# Designing a minibinder for a putative glycolipid-binding protein

The target is a putative glycolipid-binding domain-containing protein from Tissierellia bacterium.

Target sequence: MKQGSYRIRWENLISRHVEEARLDVERRDIFVSSDLLSDSMYYSIHFDVDWQLDDFELTVDGERLFHCQQKMNGMWVDRIAKRIIEEFKGFEYFDLNITPLTHIMATKRLELAPGESQTLDVALFDVAGGSYRAVKQTYTRLDDAGFLFQDETEERTIHVNEEGMITEEAGRFKMLDFQIW

Starting binder sequence: GPPTAEEVEARLEELKEIVEAHPYGEDMDTIAQEVEQLIDAVENIDDDDDDDDDDHSHSHSHSHKSKEQQLAELQDELEFLMVFAEQLIQKQ

Here is the predicted structure of the unmutated complex.
């Protein structure tokens, strides 16, 4: 993505609630902040320019639910529980399951030709359960804008715009607005 | 009360000694690097001359933290590193 400020709005197709995310893309860093006001949720994510996680935090009802960090050597830490998350060592992907945004790590970093697939080790953060676990997720490139996404139980299509940002995750999310400042 | 730079520096030197006594594996090496970064950050706080900051500060979010607030944040970070270093040591 080009350096600049972005505003993105998604609708959750199940709840009909709207997320408003802001991204600041700088020379070495990408900062995300997002409001899910109807759900009383807020998250922030700091990525490097390759979309690798530095840290993220999710607040629900004014209280931190998740605050996790990945060190440069691949070590993950939980800053709320004050523990090293050994099961995530070396993982390069995470999934915050209240937003389509975290798919961008895969859609920007994977270099898949049409029909090619890659299975990833993913740190899944389950907001409803207040917990996290290691999962496998598979992305298959369908065409210039489309991927097939598969987890343990389901598959669904996702679509991206020219910047690689998720415009649709079938049955789950739809982009309402994408602005560049 | 809020920590002084001398207190934070002394605590960081204690942590540095602990980490250097257990130089096993890249996770501890990463903690060691972060300890050095915190030591440098404390030294830069002490070297700042707030009188030379020119009152024309262009006030971005980073520029209005007090010395006391910066020291408190560095102390919090070193305590996280201490907890993580202890966990790595126990796993030997």
């Amino acid at each position: 993505m080009k350096q600049g400020s972005y505003r993105i709005r998604w609708e959750n197709l199940i709840s009909r609630h709207v997320e408003e995310a802001r991204l600041d893309v700088e020379r070495r860093d990408i900062f995300v902040s997002s409001d899910l006001l109807s759900d009383s949720m807020y998250y922030s994510i700091h990525f490097d320019v390759d979309w690798q996680l530095d840290d993220f935090e999710l607040t629900v009802d004014g209280e931190r639910l998740f605050h996790c960090q990945q060190k440069m050597n691949g070590m993950w830490v939980d800053r709320i529980a004050k523990r090293i998350i050994e099961e995530f060592k070396g993982f390069e992907y995470f999934d915050l399951n209240i937003t389509p945004l975290t798919h961008i790590m895969a859609t920007k970093r994977l270099e898949l030709a049409p029909g090619e697939s890659q299975t990833l080790d993913v740190a899944l953060f389950d907001v409803a359960g207040g917990s996290y676990r290691a999962v496998k997720q598979t992305y298959t490139r369908l065409d210039d804008a489309g991927f097939l996404f598969q987890d343990e139980t389901e598959e669904r299509t996702i679509h991206v715009n020219e910047e690689g940002m998720i415009t649709e995750e079938a049955g789950r999310f739809k982009m309402l607005d994408f602005q560049i400042w | 009360g809020p920590p002084t730079a001398e207190e934070v520096e002394a605590r960081l030197e204690e942590l540095k000694e602990i980490v250097e006594a257990h130089p096993y594996g890249e996770d501890m090496d990463t903690i060691a690097q972060e300890v050095e970064q915190l030591i440098d950050a404390v030294e830069n706080i002490d070297d700042d001359d707030d009188d030379d900051d020119d009152d024309h500060s262009h006030s971005h979010s980073h520029s209005h933290k007090s010395k006391e607030q910066q020291l408190a944040e560095l102390q919090d970070e070193l305590e996280f590193l201490m907890v993580f270093a202890e966990q790595l040591i126990q796993k030997q």

All structures and binding effects here are computed predictions, not measurements.

## Round 1: F84->L

Binder F84, in helix 4, lies against target V77, K82, R83 and I84. After F84->L, how well is the binder predicted to bind?

Result: Probably better than before, so this becomes the baseline. Leucine keeps the contacts with target V77, R83 and I84 but leaves K82, while binder F80 gains V77. The smaller hydrophobic side chain may fit more easily and let the neighbouring ring settle.

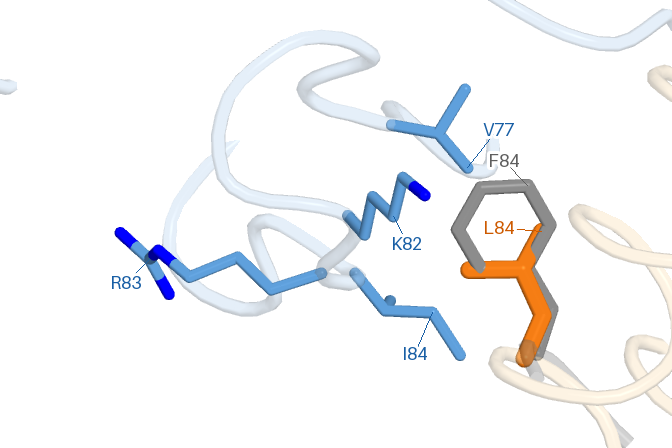
F84->L beside target V77, K82, R83 and I84, with the old side chain gray, the new one orange and target residues blue. Here and below, any dashes link polar atoms that lie close in one sampled model; the text follows the consensus of the predictions, so the two can differ.

## Round 2: L84->N

Binder L84 rests on target V77, R83 and I84. How does the L84->N variant compare with the baseline in predicted affinity?

Result: It falls far short, and leucine stays. Asparagine retains only target I84. Binder Q87 trades its hold on the target's K82 backbone and R83 for contacts with I84 and E86, and binder T30 no longer nestles against target N73. Asparagine is close to leucine in size, so its polar amide is the likely misfit on this hydrophobic patch.

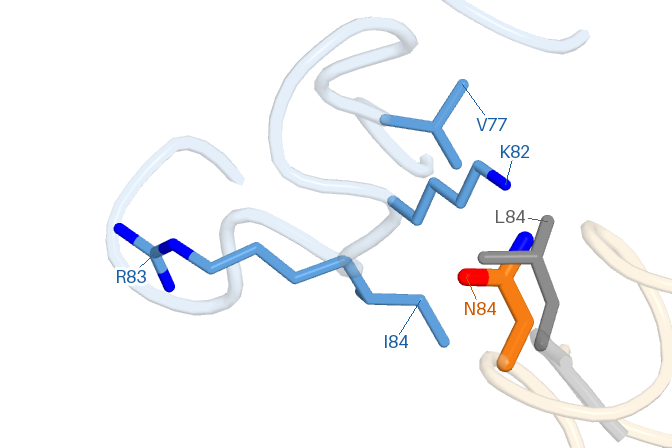
L84->N with target V77, K82, R83 and I84.

## Round 3: E26->R

Binder E26, in helix 2, forms a salt bridge with target K89 and a backbone hydrogen bond to target N73. Would E26->R tighten or loosen the modelled grip?

Result: Loosen it, in the prediction, so E26 remains. The backbone bond, which needs no particular side chain, survives, but the salt bridge disappears. Reversing the charge probably replaces attraction to the lysine with repulsion.

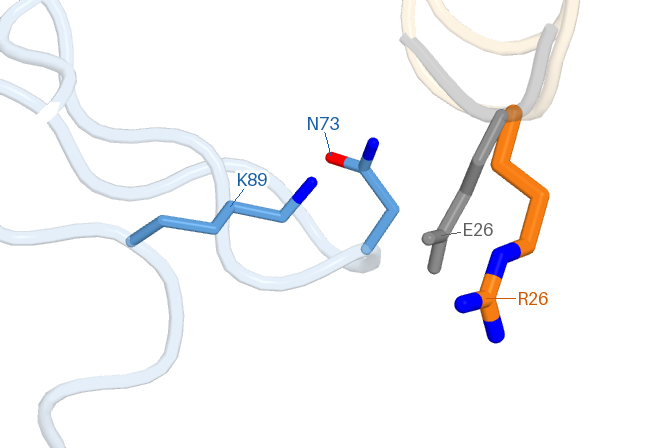
E26->R with target N73 and K89.

## Round 4: H60->S

Binder H60, in helix 3, has no lasting contact with the target. After H60->S, what binding should we expect?

Result: Probably about the same as before, and the baseline is unchanged. Serine does not engage the target either, so exchanging the ring for a small polar group seems to leave the interface with nothing gained or lost.

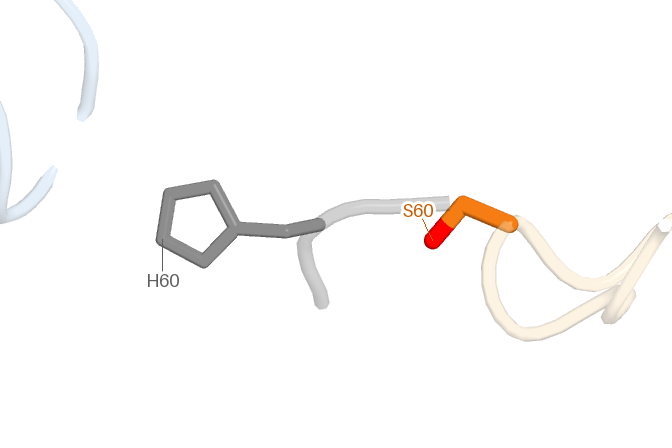
H60->S, with the old binder superimposed on the new pose and no target residue near enough to draw.

## Round 5: E34->V

Binder E34, in helix 2, leans on target K71 and forms a salt bridge with it. How does the predicted affinity of E34->V compare with the baseline's?

Result: It outperforms the baseline and takes its place, carrying L84 along. The binder shifts on the target, and V34 meets target M72, as do binder T30 and Q33. Binder D27 reaches target I84. In exchange, binder E26 and D27 lose their hydrogen bonds to target N73, and binder positions 30 and 34 leave target K71. Covering the hydrophobic methionine may be worth more than these lost contacts, though the shift makes it hard to credit any single interaction.

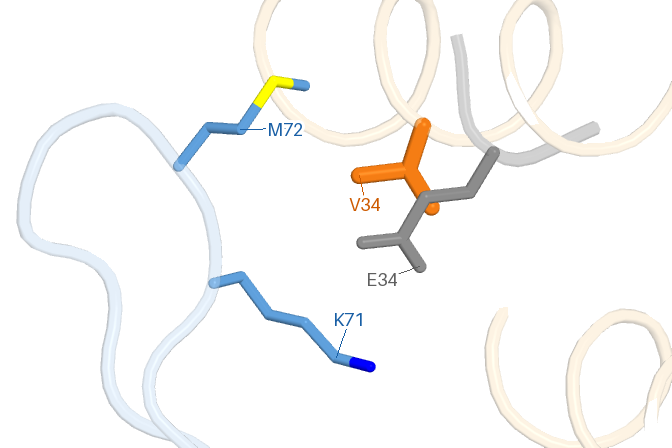
E34->V with target K71 and M72.

## Round 6: D27->T

Binder D27, in helix 2, now touches target M75 and I84 and forms a salt bridge with K89, while sitting near the target's similarly charged E86. Would D27->T strengthen or weaken the predicted hold?

Result: It is expected to weaken it, so D27 stays. Threonine only grazes target M75, I84 and E86, and the salt bridge is gone. Removing the charge repulsion apparently cannot compensate when the new side chain offers so little contact of its own.

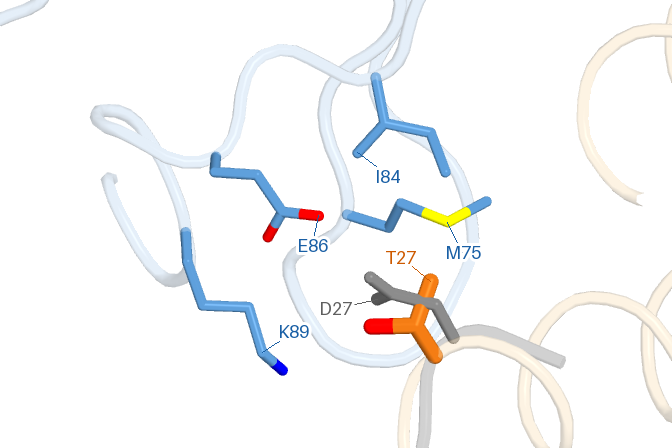
D27->T with target M75, I84, E86 and K89.

## Round 7: H60->S

In the current baseline, binder H60 still makes no consistent contact with the target. With H60->S on this background, how well is the binder expected to bind?

Result: Probably about as well as before, and histidine is retained. Serine brushes the target's E26, an encounter that seems too faint to matter.

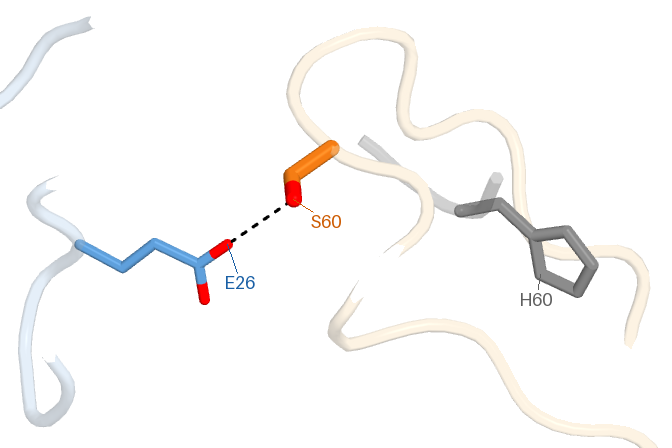
H60->S near target E26, with the old binder superimposed on the new pose.

## Round 8: V83->I

Binder V83, in helix 4, makes only glancing contact with target K82. Where does V83->I stand against the baseline in computed affinity?

Result: It matches the baseline closely and is not adopted. Isoleucine's extra carbon lets it lie properly against target K82. That added contact may be too small or too exposed to make a difference.

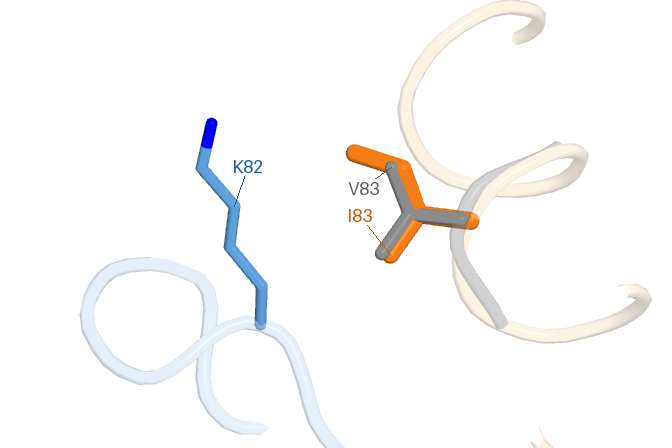
V83->I with target K82.

## Round 9: S61->E

Binder S61, in helix 3, does not engage the target. Would S61->E tighten or loosen the predicted grip?

Result: Neither, likely, so serine stays. Glutamate finds no regular partner on the target. Although the binding site has several basic residues, an added negative charge probably has to reach one to be useful.

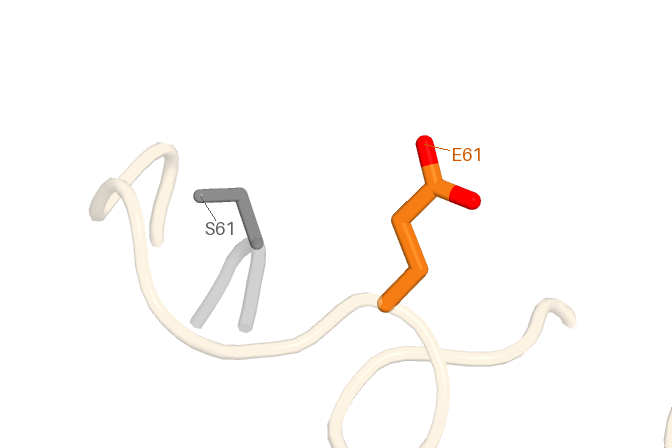
S61->E, with the old binder overlaid on the new pose and no target residue close enough to show.

## Round 10: A32->L

Binder A32 belongs to helix 2 but, unlike its neighbour Q33, has no stable contact with the target. How well should the binder bind after A32->L?

Result: About as well as before, by prediction, and the baseline stands. Leucine also misses the target. Successive residues point in different directions around a helix, so this position probably faces away from the binding surface.

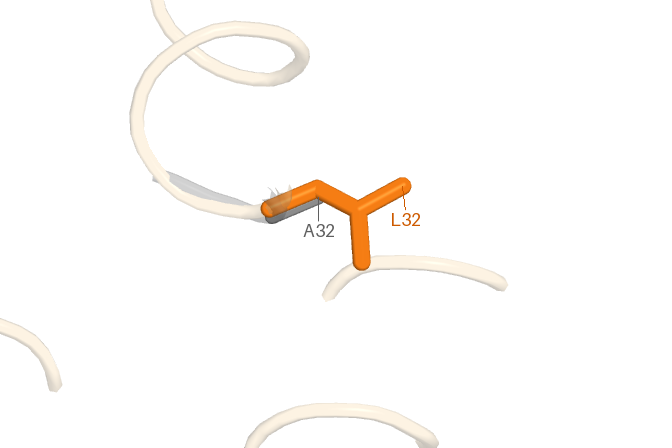
A32->L, with no target residue within drawing range.

## Round 11: F80->K

Binder F80, in helix 4, sets its ring against target V77, R79 and K82. How does F80->K compare with the baseline in expected affinity?

Result: It is predicted to bind far more weakly, and F80 is kept. The variant cannot be placed reliably on the target, so its contacts are unknown. A plausible explanation is that lysine both removes a broad hydrophobic surface and brings a positive charge toward two positive target residues.

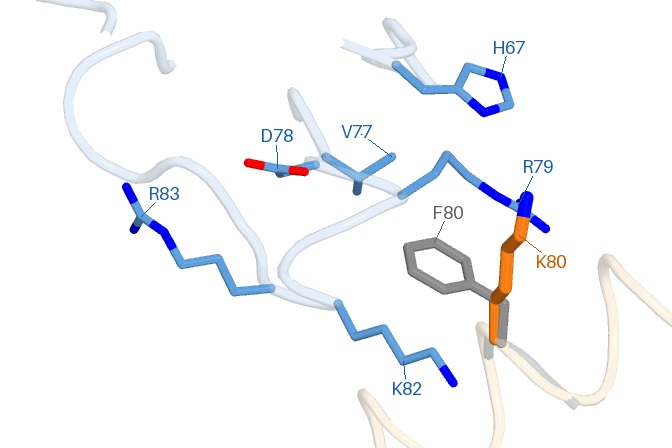
F80->K, with the variant overlaid on the earlier design's pose beside target residues including V77, R79 and K82.

## Round 12: H56->D

Binder H56 sits in a loop without a persistent target contact. Would H56->D make the modelled grip firmer or looser?

Result: Probably neither, and the replacement is set aside. Aspartate likewise stays clear of the target, which suggests that its charge has nothing to act on from here.

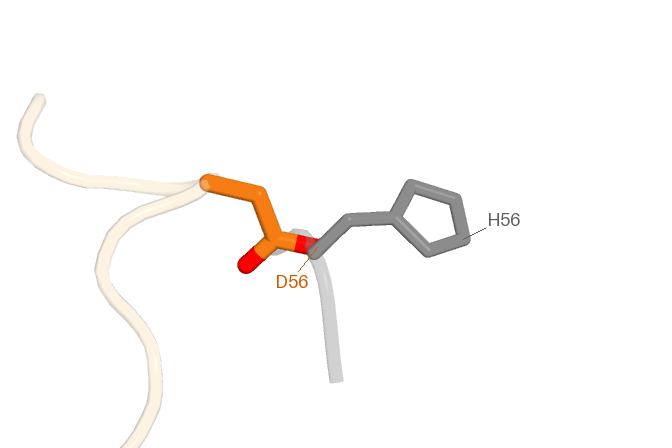
H56->D, with no target residue near enough to appear.

## Round 13: D55->H

Binder D55, in the same loop, also lacks a partner on the target. After D55->H, how strong is the predicted binding?

Result: Probably much as before, so D55 remains. H55 makes no regular target contact, although binder H62 now touches target D24 and hydrogen-bonds to it. That extra interaction, outside the main site, brings no evident benefit.

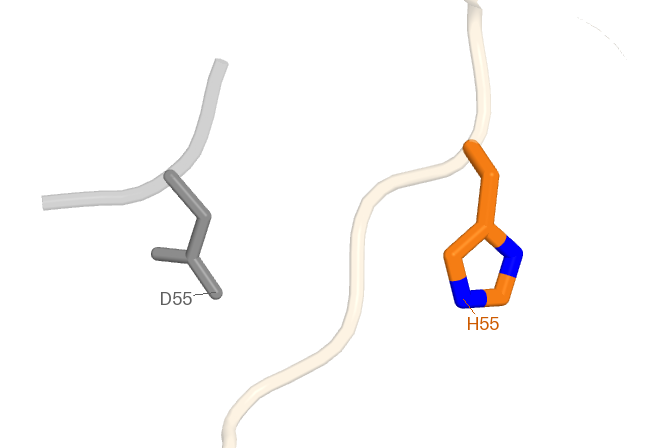
D55->H, with the old binder superimposed on the new pose and no target residue close enough to draw.

## Round 14: E77->D

Binder E77, in helix 4, forms salt bridges with target K71 and R79. How does E77->D measure up to the baseline in predicted affinity?

Result: The two are about level, and E77 stays. The shorter aspartate holds target R79 but loses K71, and binder Q37 parts from target M72. The interface appears able to spare both contacts, at least while a negative charge remains near R79.

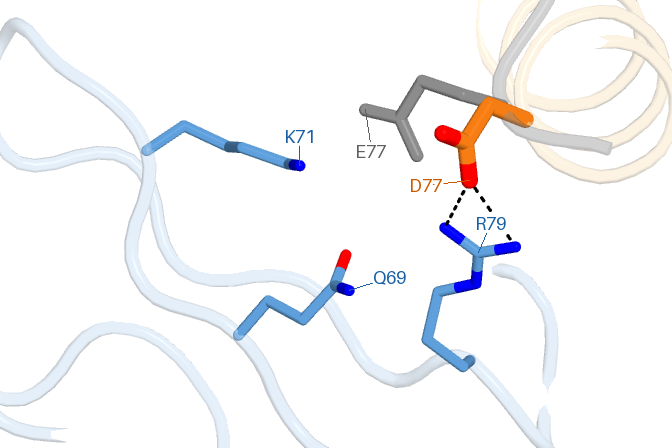
E77->D with target Q69, K71 and R79.

## Round 15: Q37->L

Binder Q37, in helix 2, rests against target M72. Would Q37->L tighten or loosen the computed grip?

Result: Neither, most likely, and glutamine is retained. Leucine touches the same methionine. Their chemistry is well matched, but binder T30, Q33 and V34 already surround it, perhaps leaving little more surface to cover.

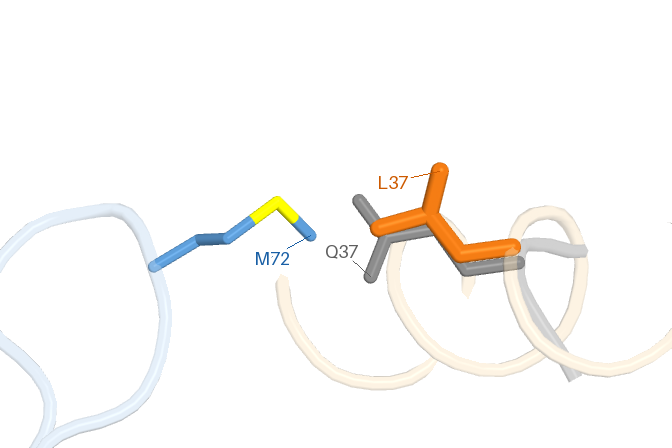
Q37->L with target M72.

## Round 16: D27->F

Binder D27 contacts target M75 and I84, pairs with K89 and lies near the negative E86. After D27->F, how well is the binder expected to bind?

Result: Probably about as well as before, so the baseline keeps D27. Phenylalanine lies against all four target residues, and binder E26 also comes to rest against target K89. The ring's broad contact may repay the lost salt bridge, which the small threonine in round 6 apparently could not do.

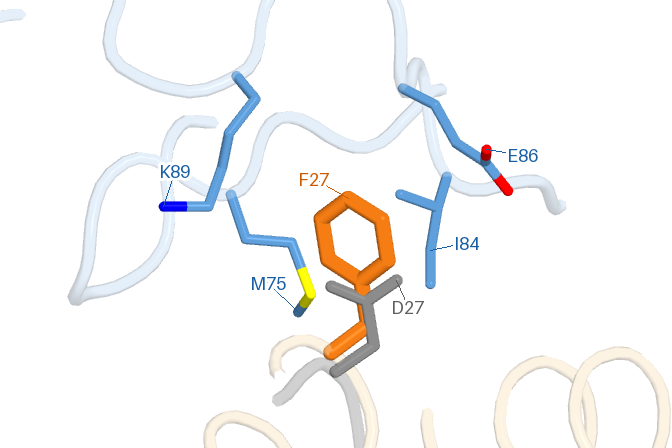
D27->F with target M75, I84, E86 and K89.

## Round 17: D76->W

Binder D76, in helix 4, forms a salt bridge with target R79. How does the D76->W variant compare with the baseline in modelled affinity?

Result: It is a close match and is not carried forward. Tryptophan lies against target R79, a common pairing for aromatic rings and arginine. Binder E26 and L84 gain contact with target N73 and V77, respectively. Meanwhile, binder D27 moves away from target I84 and E86, and binder Q37 leaves target M72. The gains and losses seem to cancel.

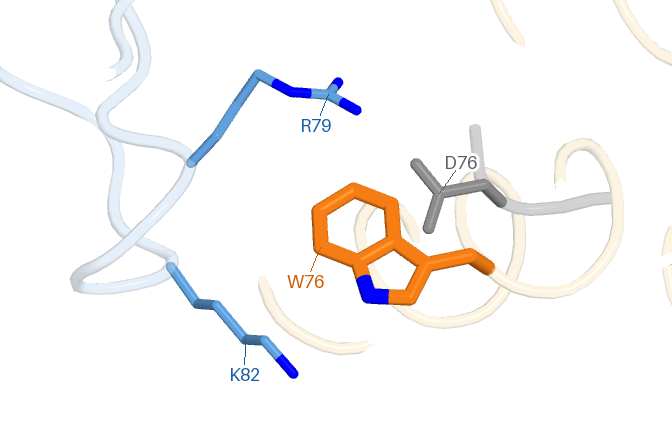
D76->W with target R79 and K82.

## The final design

The best design carries F84->L and E34->V. It is predicted to bind better than the starting binder, and its interface is modelled with confidence.

Final binder sequence: GPPTAEEVEARLEELKEIVEAHPYGEDMDTIAQVVEQLIDAVENIDDDDDDDDDDHSHSHSHSHKSKEQQLAELQDELEFLMVLAEQLIQKQ

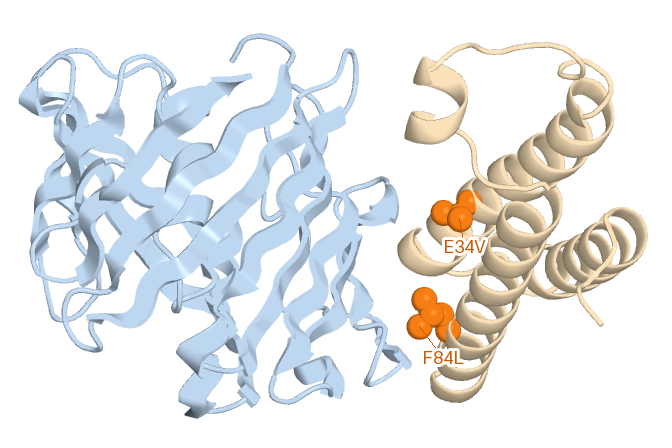
The whole final complex, with the target pale blue, the binder pale orange and the side chains that differ from the start as orange spheres.

## What the predictions favor against this target

Binder helices 2 and 4 carry the interface, covering hydrophobic spots on the target's strands and pairing with nearby positive charges.

On helix 4, the predictions favor F80 against target V77, R79 and K82, and L84 against target R83 and I84. Leucine is preferred to phenylalanine at binder position 84. Avoid asparagine there and lysine at 80, which cause the largest predicted losses. Binder Q87 bonds to the target's K82 backbone and binder L88 touches target I84, though neither is tested by replacement.

On helix 2, the predictions favor hydrophobic V34 against target M72, even at the cost of a salt bridge to K71. Binder T30, Q33 and Q37 share that methionine. Keep binder E26 for its pairing with target K89, and avoid arginine in its place. Binder position 27 accepts either aspartate, for its charge, or phenylalanine, apparently for its broad contact, while threonine is disfavored.

Around target R79, the binder tolerates aspartate or tryptophan at 76 and either acid at 77. More hydrophobic side chains at binder positions 37 and 83 bring no predicted gain, and neither do the replacements tried away from the main interface, at 32, 55, 56, 60 and 61.